The starting design was a nanobody directed at a bacterial fluoroacetyl-CoA thioesterase.

Target sequence: MLEKGLTCQSRTVVAADNTAAEMGSGDLPVFATPAMVALMENAAMRAVAAALPAGSTTVGAEMNVTHIKPSGAGAEITATAVLAEVEGRKLTFNVGARDAEGMIGEGVHIRYIVDREKFMSKVK

Starting nanobody: EVQLVESGGGLVQPGGSLRLSCAASDYPLSNYSPGWYRQAPGKGREFVAAINTNGSTLYADSVKGRFTISRDNSKNTVYLQMNSLRAEDTAVYYCAARQRGNIFKLYWGQGTQVTVSS

Modelled complex:
């Protein structure tokens, strides 16, 4: 059942492949902001996946977040997404990310429920 | 499902060296960023070293200059050369890698014990 409060966590570790220097989003070897955003989006997608109708998925539309604390190599990052609103096909999530020392980012993410085949048919 | 198997652990005196190996089966490590992590008794698992697909390396500050990560793609194997070992390096060492289809999830080996003691 698709309802407010659905939640999921996604985890990663800061390593060579997800630093700002490696991803090109900065030149320091710290956890990249785009990597944090991707982890939050992954948590949101997974939070509702089992509650969707057959043949449906969600696609991301907006990500409005802050990244307020750097995390160095070896840090374990946990993103949490919580479904805050359901308005037809529009899903609004509260998202956050933490390392071992506390919050490193938070904000709001919007996804839309789409039919897989119909959505892909329009991608050309 | 990826399977990672570590080897090369053992008992060594302070100042000694060991070389750990991590062999992967059922998927190519060359397309991912494998790494080494360790866990001492009563502590959380900590990052040691990683190597990405273009050969760039990343090390924990506590091991820089003493440990070297490398890989041999022809053997689908990643290595950790550990030199100048100290008692605080005593831990179970785990190999980990991300797998295609879930780039946020690390898959772990069973671990190999390294004990540095006189």
């Amino acid at each position: 059942m698709l309802e407010k409060g659905l939640t999921c966590q996604s985890r990663t570790v800061v390593a060579a492949d997800n630093t700002a220097a490696e991803m090109g989003s900065g030149d320091l070897p710290v956890f990249a902001t785009p990597a944090m955003v991707a982890l939050m989006e992954n948590a949101a997608m997974r939070a509702v996946a089992a509650a969707l109708p057959a043949g449906s998925t969600t696609v991301g539309a907006e990500m409005n977040v802050t990244h307020i604390k750097p995390s160095g190599a070896g840090a374990e990052i946990t993103a949490t997404a919580v479904l805050a609103e359901v308005e037809g096909r529009k899903l609004t999530f509260n998202v956050g990310a933490r390392d071992a020392e506390g919050m490193i980012g938070e904000g709001v993410h919007i996804r839309y429920i789409v039919d897989r085949e119909k959505f892909m048919s329009k991608v050309k | 499902e990826v399977q990672l198997v570590e080897s090369g652990g053992g008992l060594v005196q302070p100042g000694g060296s060991l070389r750990l190996s991590c062999a992967a089966s059922d998927y190519p490590l060359s397309n991912y960023s494998p790494g080494w992590y360790r866990q001492a008794p009563g502590k959380g698992r900590e990052f040691v070293a990683a190597i990405n697909t273009n050969g760039s390396t990343l090390y924990a500050d506590s091991v820089k200059g003493r440990f070297t990560i490398s890989r041999d793609n022809s053997k689908n194997t990643v290595y950790l050369q550990m030199n100048s070992l100290r008692a605080e390096d005593t831990a179970v060492y785990y190999c980990a890698a991300r797998q295609r289809g879930n780039i946020f999830k690390l898959y772990w080996g069973q671990g190999t014990q390294v004990t540095v003691s006189s």

Residues are numbered sequentially along each chain, without an antibody numbering scheme. All structures and effects on binding were computed, and none was tested experimentally.

In the starting model, R98 in the binder's CDR3 formed a salt bridge with target D17 and hydrogen bonds to target T12 and the V13 backbone. Binder Y37 and L106 lay against V13, and F104 rested on the target's helical A38, L39 and N42. Binder S33 touched D17, N52 hydrogen-bonded to target E22, and F47 and L58 together covered target A15, A16, A73 and G74.

## Trial 1: position 52

Following N52→H, the complex was predicted to be less stable. The CDR2 asparagine had packed and hydrogen-bonded against target E22, whereas the variant could not be placed reliably. Histidine can also donate hydrogen bonds, but its larger ring may have fitted poorly.

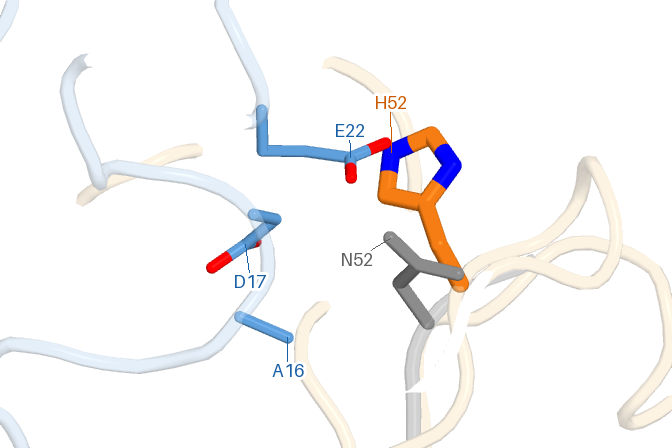
N52→H beside target A16, D17 and E22, with the old side chain gray, the new one orange and target residues blue. Here and below, any dashes link polar atoms that lie close in one sampled model; a bond that most other predictions lack is treated as absent in the text.

## Trial 2: positions 33, 58, 98 and 104

For S33→Y/L58→V/R98→N/F104→W, predicted binding fell below that of the parent sequence, and no dependable pose emerged. Asparagine lacks the charge and reach that R98 had brought to target D17, but the other mutations also altered contact residues, so the cause was unresolved.

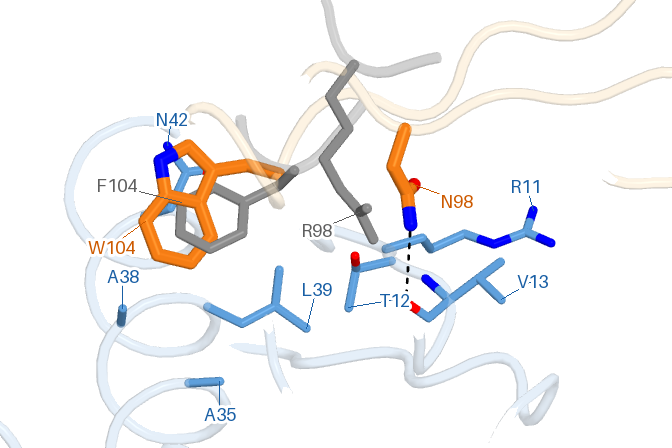
F104→W and R98→N near target T12, V13, A38, L39 and N42.

## Trial 3: positions 33, 54, 58 and 98

The predicted affinity of S33→N/N54→P/L58→F/R98→K trailed that of the parent sequence. Lysine preserved the charge facing target D17, while proline could have constrained CDR2 and phenylalanine added bulk near target A15, A16 and A73. The uncertain pose left these effects inseparable.

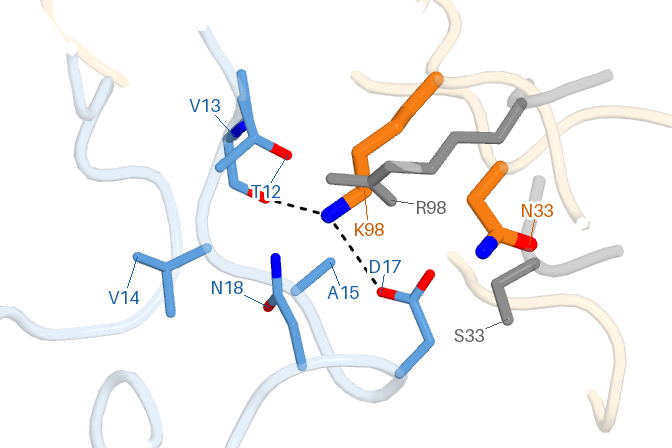
R98→K and S33→N near target T12, V13, D17 and N18.

## Trial 4: position 106

L106→E was predicted to reduce affinity. The CDR3 leucine had packed against target V13, and the variant had no well-defined placement. A carboxylate would plausibly be costly to bury against this nonpolar side chain.

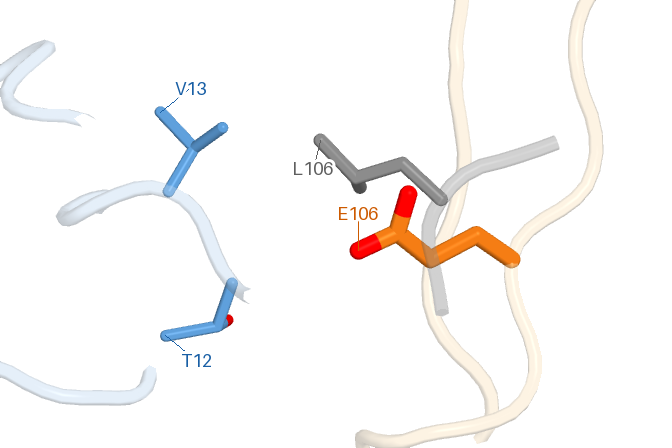
L106→E beside target T12 and V13.

## Trial 5: position 98

Weaker binding was computed for R98→A. The model did not settle on a pose, and alanine's methyl group could supply neither the salt bridge to target D17 nor the side-chain hydrogen bonding at T12 and V13.

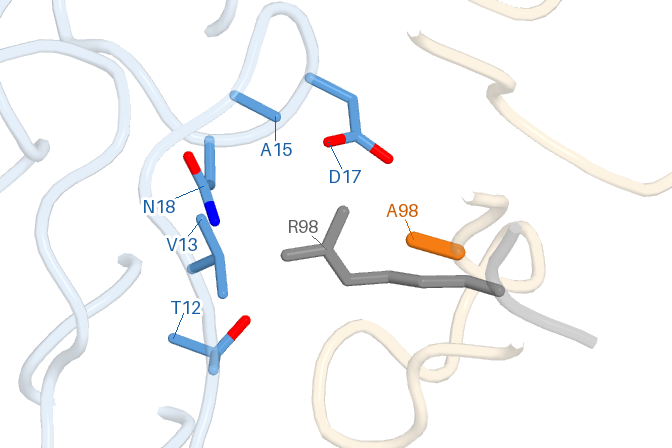
R98→A near target T12, V13 and D17.

## Trial 6: position 98

When R98→Q was introduced, the predicted complex was weaker, again without a reliable pose. Glutamine can donate hydrogen bonds but is shorter and neutral, suggesting that polarity alone could not replace arginine between the target's T12–V13 strand and D17.

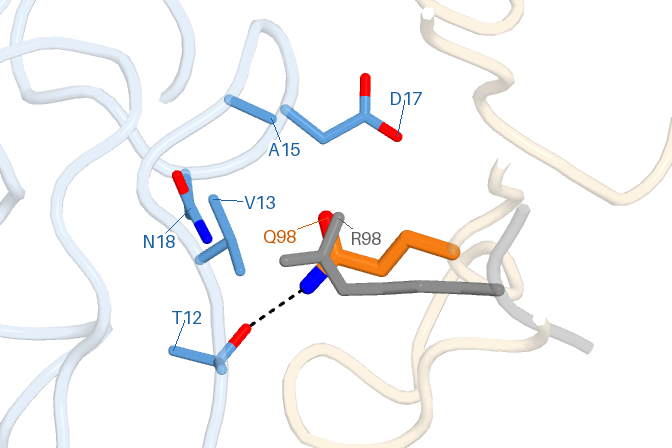
Glutamine in place of binder R98, near target T12, V13 and D17.

## Trial 7: positions 33, 52, 56 and 104

Following S33→G/N52→Y/S56→D/F104→Y, the complex was expected to be less stable, and its geometry was uncertain. Tyrosine might have crowded position 52, and aspartate might have repelled target E22, which binder S56 had grazed. Neither effect was isolated from the changes facing target D17 and the A38–N42 helix.

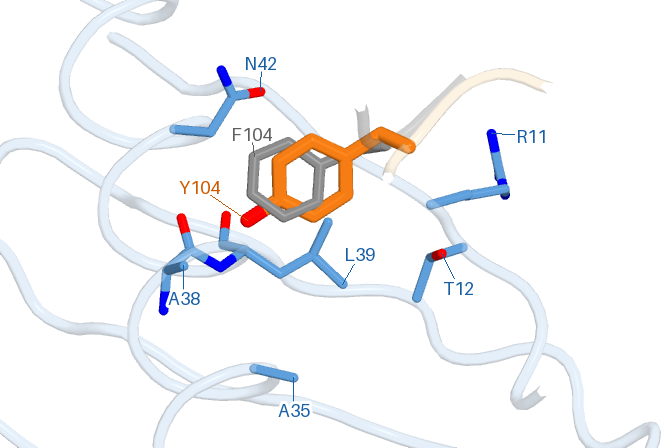
F104→Y near target A35, A38, L39 and N42.

## Trial 8: position 50

For A50→S, the predicted result was a large gain over the parent sequence. The CDR2 alanine had only brushed target A15 and A16, whereas serine hydrogen-bonded to the A16 backbone. Binder N52 also gained packing on target D17, and binder N54 and S56 gained hydrogen bonds to E22. The small hydroxyl probably satisfied a backbone polar group and helped seat the whole loop. This variant became the parent sequence.

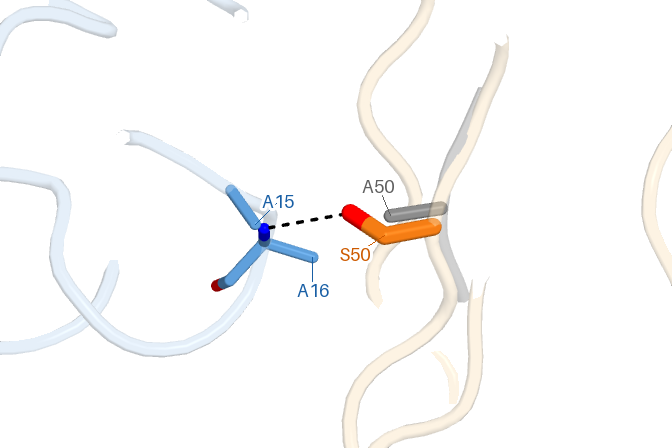
A50→S beside target A15 and A16.

## Trial 9: position 54

The predicted affinity of N54→H roughly equaled that of the parent sequence. Histidine kept asparagine's hydrogen bond to target E22. Binder N52 gained a bond to the target A16 backbone but lost its packing on E22, and binder S56 lost its bond to E22. These shifts may have offset each other, and N54 was retained.

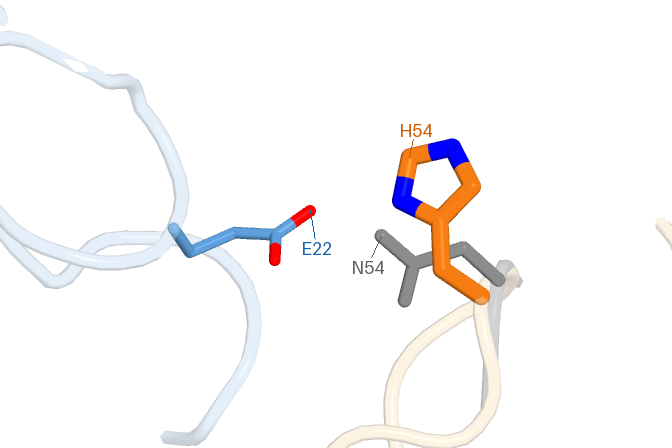
N54→H beside target E22.

## Trial 10: position 98

R98→K, made alone, was predicted to reduce affinity. Lysine kept the salt bridge to target D17 and the bond to the V13 backbone, and packed on D17. However, the hydrogen bond to T12 disappeared, as did the packing of binder I103 on target A35. Charge alone therefore seemed insufficient, probably because arginine's broad guanidinium group can engage more partners at once.

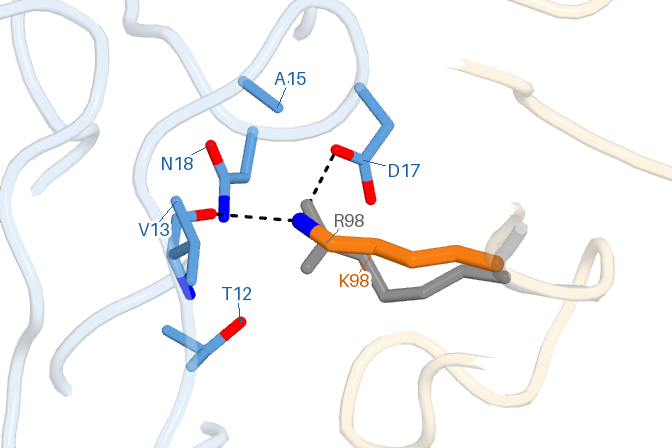
R98→K near target T12, V13 and D17.

## Trial 11: positions 50, 57, 98 and 104

Much weaker binding was computed for S50→V/T57→L/R98→E/F104→W, and no trustworthy pose was found. Valine removed the hydroxyl that had bonded to target A16, and glutamate put a negative charge where arginine had paired with target D17. Both were plausible liabilities, although neither was separated from the larger side chains at 57 and 104.

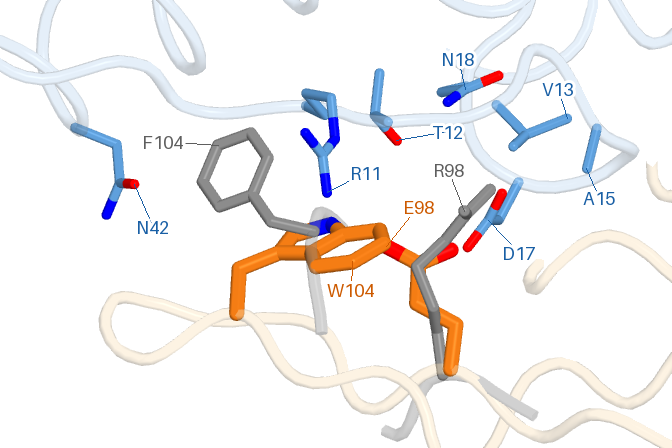
R98→E and F104→W, with the variant laid onto the earlier design's pose, near target T12, V13, D17 and N42.

## Trial 12: position 103

When I103→P was introduced, the predicted complex was tighter. The CDR3 isoleucine had packed on target A35 and made a backbone hydrogen bond to T12, while proline only grazed T12. The contacts thus did not explain the gain, though proline may have stiffened the loop in a favorable shape. The mutation was carried forward.

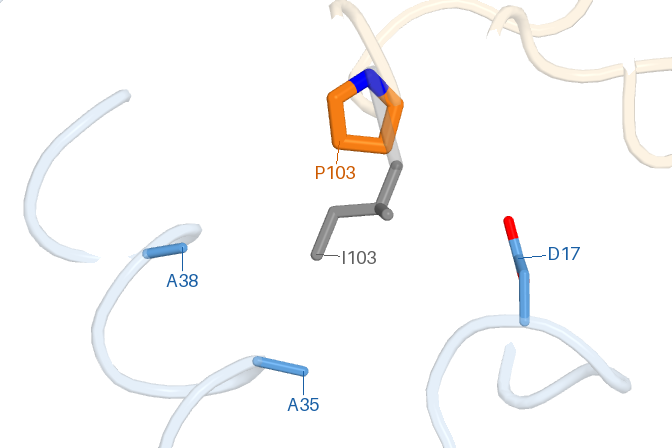
I103→P near target D17, A35 and A38.

## Trial 13: positions 29, 52, 54 and 99

Following L29→I/N52→S/N54→R/Q99→H, the complex was predicted to be more stable. Serine at 52 kept the packing on target A16, D17 and E22 and the hydrogen bond to E22. Arginine at 54 formed a salt bridge with E22 and bonded to its backbone. Positions 29 and 99 made no persistent target contact before or after. The new charge pair was a plausible contributor, but no mutation was isolated, and all four entered the parent sequence.

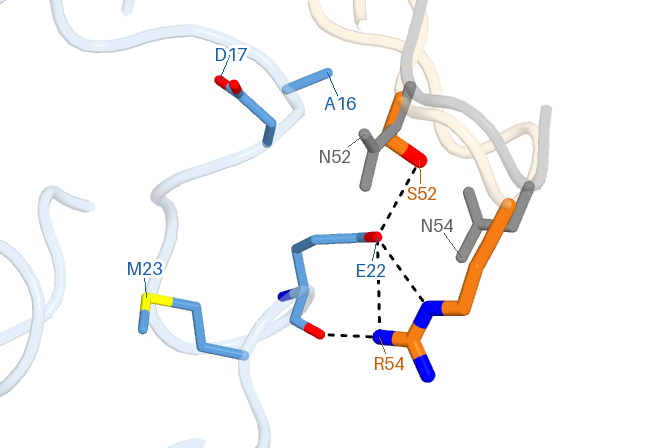
N52→S and N54→R near target A16, D17, E22 and M23.

## Trial 14: position 52

For S52→H, predicted binding was a loss relative to the parent sequence. Histidine preserved the packing on target A16, D17 and E22 and the bond to E22, so the contacts offered no explanation. Together with trial 1, the result suggested that this site accommodated a ring less well than a compact polar residue.

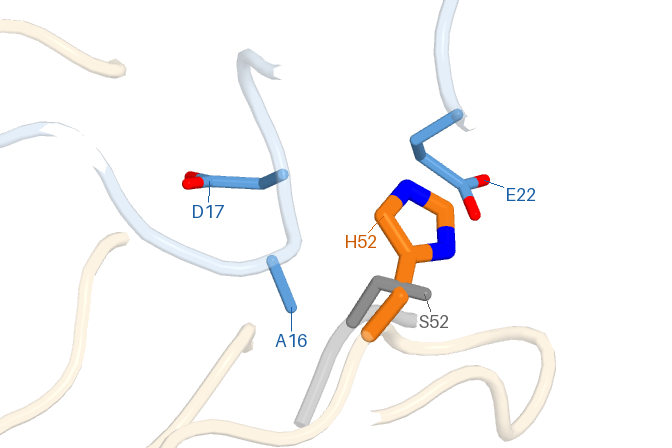
S52→H beside target A16, D17 and E22.

## Trial 15: position 33

The predicted affinity of S33→R fell far short of that of the parent sequence. The CDR1 serine had packed on target D17. Arginine kept this contact and added a salt bridge, while binder F47 gained packing on target V13. These additions did not account for the loss, although crowding or repulsion near binder R98, already paired with D17, was possible.

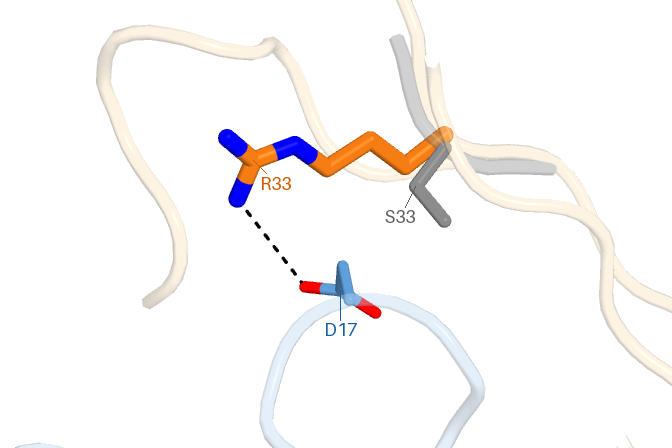
S33→R beside target D17.

## The final design and the target's preferences

The best design came from trial 13 and carried L29→I/A50→S/N52→S/N54→R/Q99→H/I103→P. Its interface was modeled with confidence, and its predicted binding far exceeded that of the starting nanobody.

Final nanobody: EVQLVESGGGLVQPGGSLRLSCAASDYPISNYSPGWYRQAPGKGREFVASISTRGSTLYADSVKGRFTISRDNSKNTVYLQMNSLRAEDTAVYYCAARHRGNPFKLYWGQGTQVTVSS

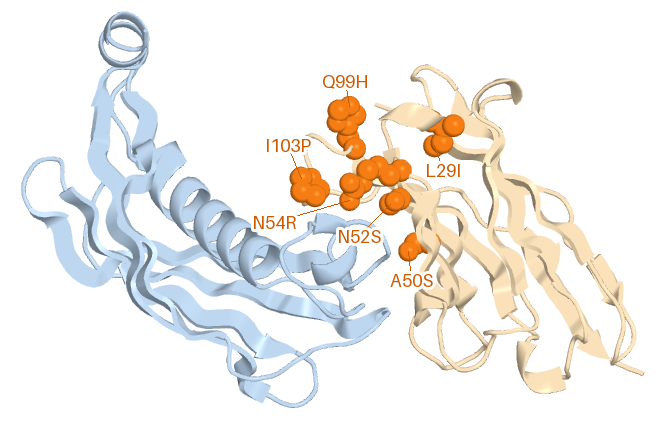
The final complex, with the target pale blue, the binder pale orange and side chains that differ from the start shown as orange spheres.

The predictions favored arginine at binder position 98, linking target T12, V13 and D17, and serine at 50, bonded to the target A16 backbone. Target E22 was well served by a compact polar residue at 52, serine at 56 and a hydrogen-bond donor at 54, which was arginine in the best design. Proline was preferred to isoleucine at 103.

Nonpolar contacts completed the interface: binder Y37 on target V13, F47 and L58 around target A15 and A73, and F104 on the A38–N42 helix. Positions 58 and 104 were changed only in combination, so their individual preferences remained open. The predictions argued against replacing R98, even with lysine, and against histidine at 52, glutamate at 106 and arginine in place of the small serine at 33.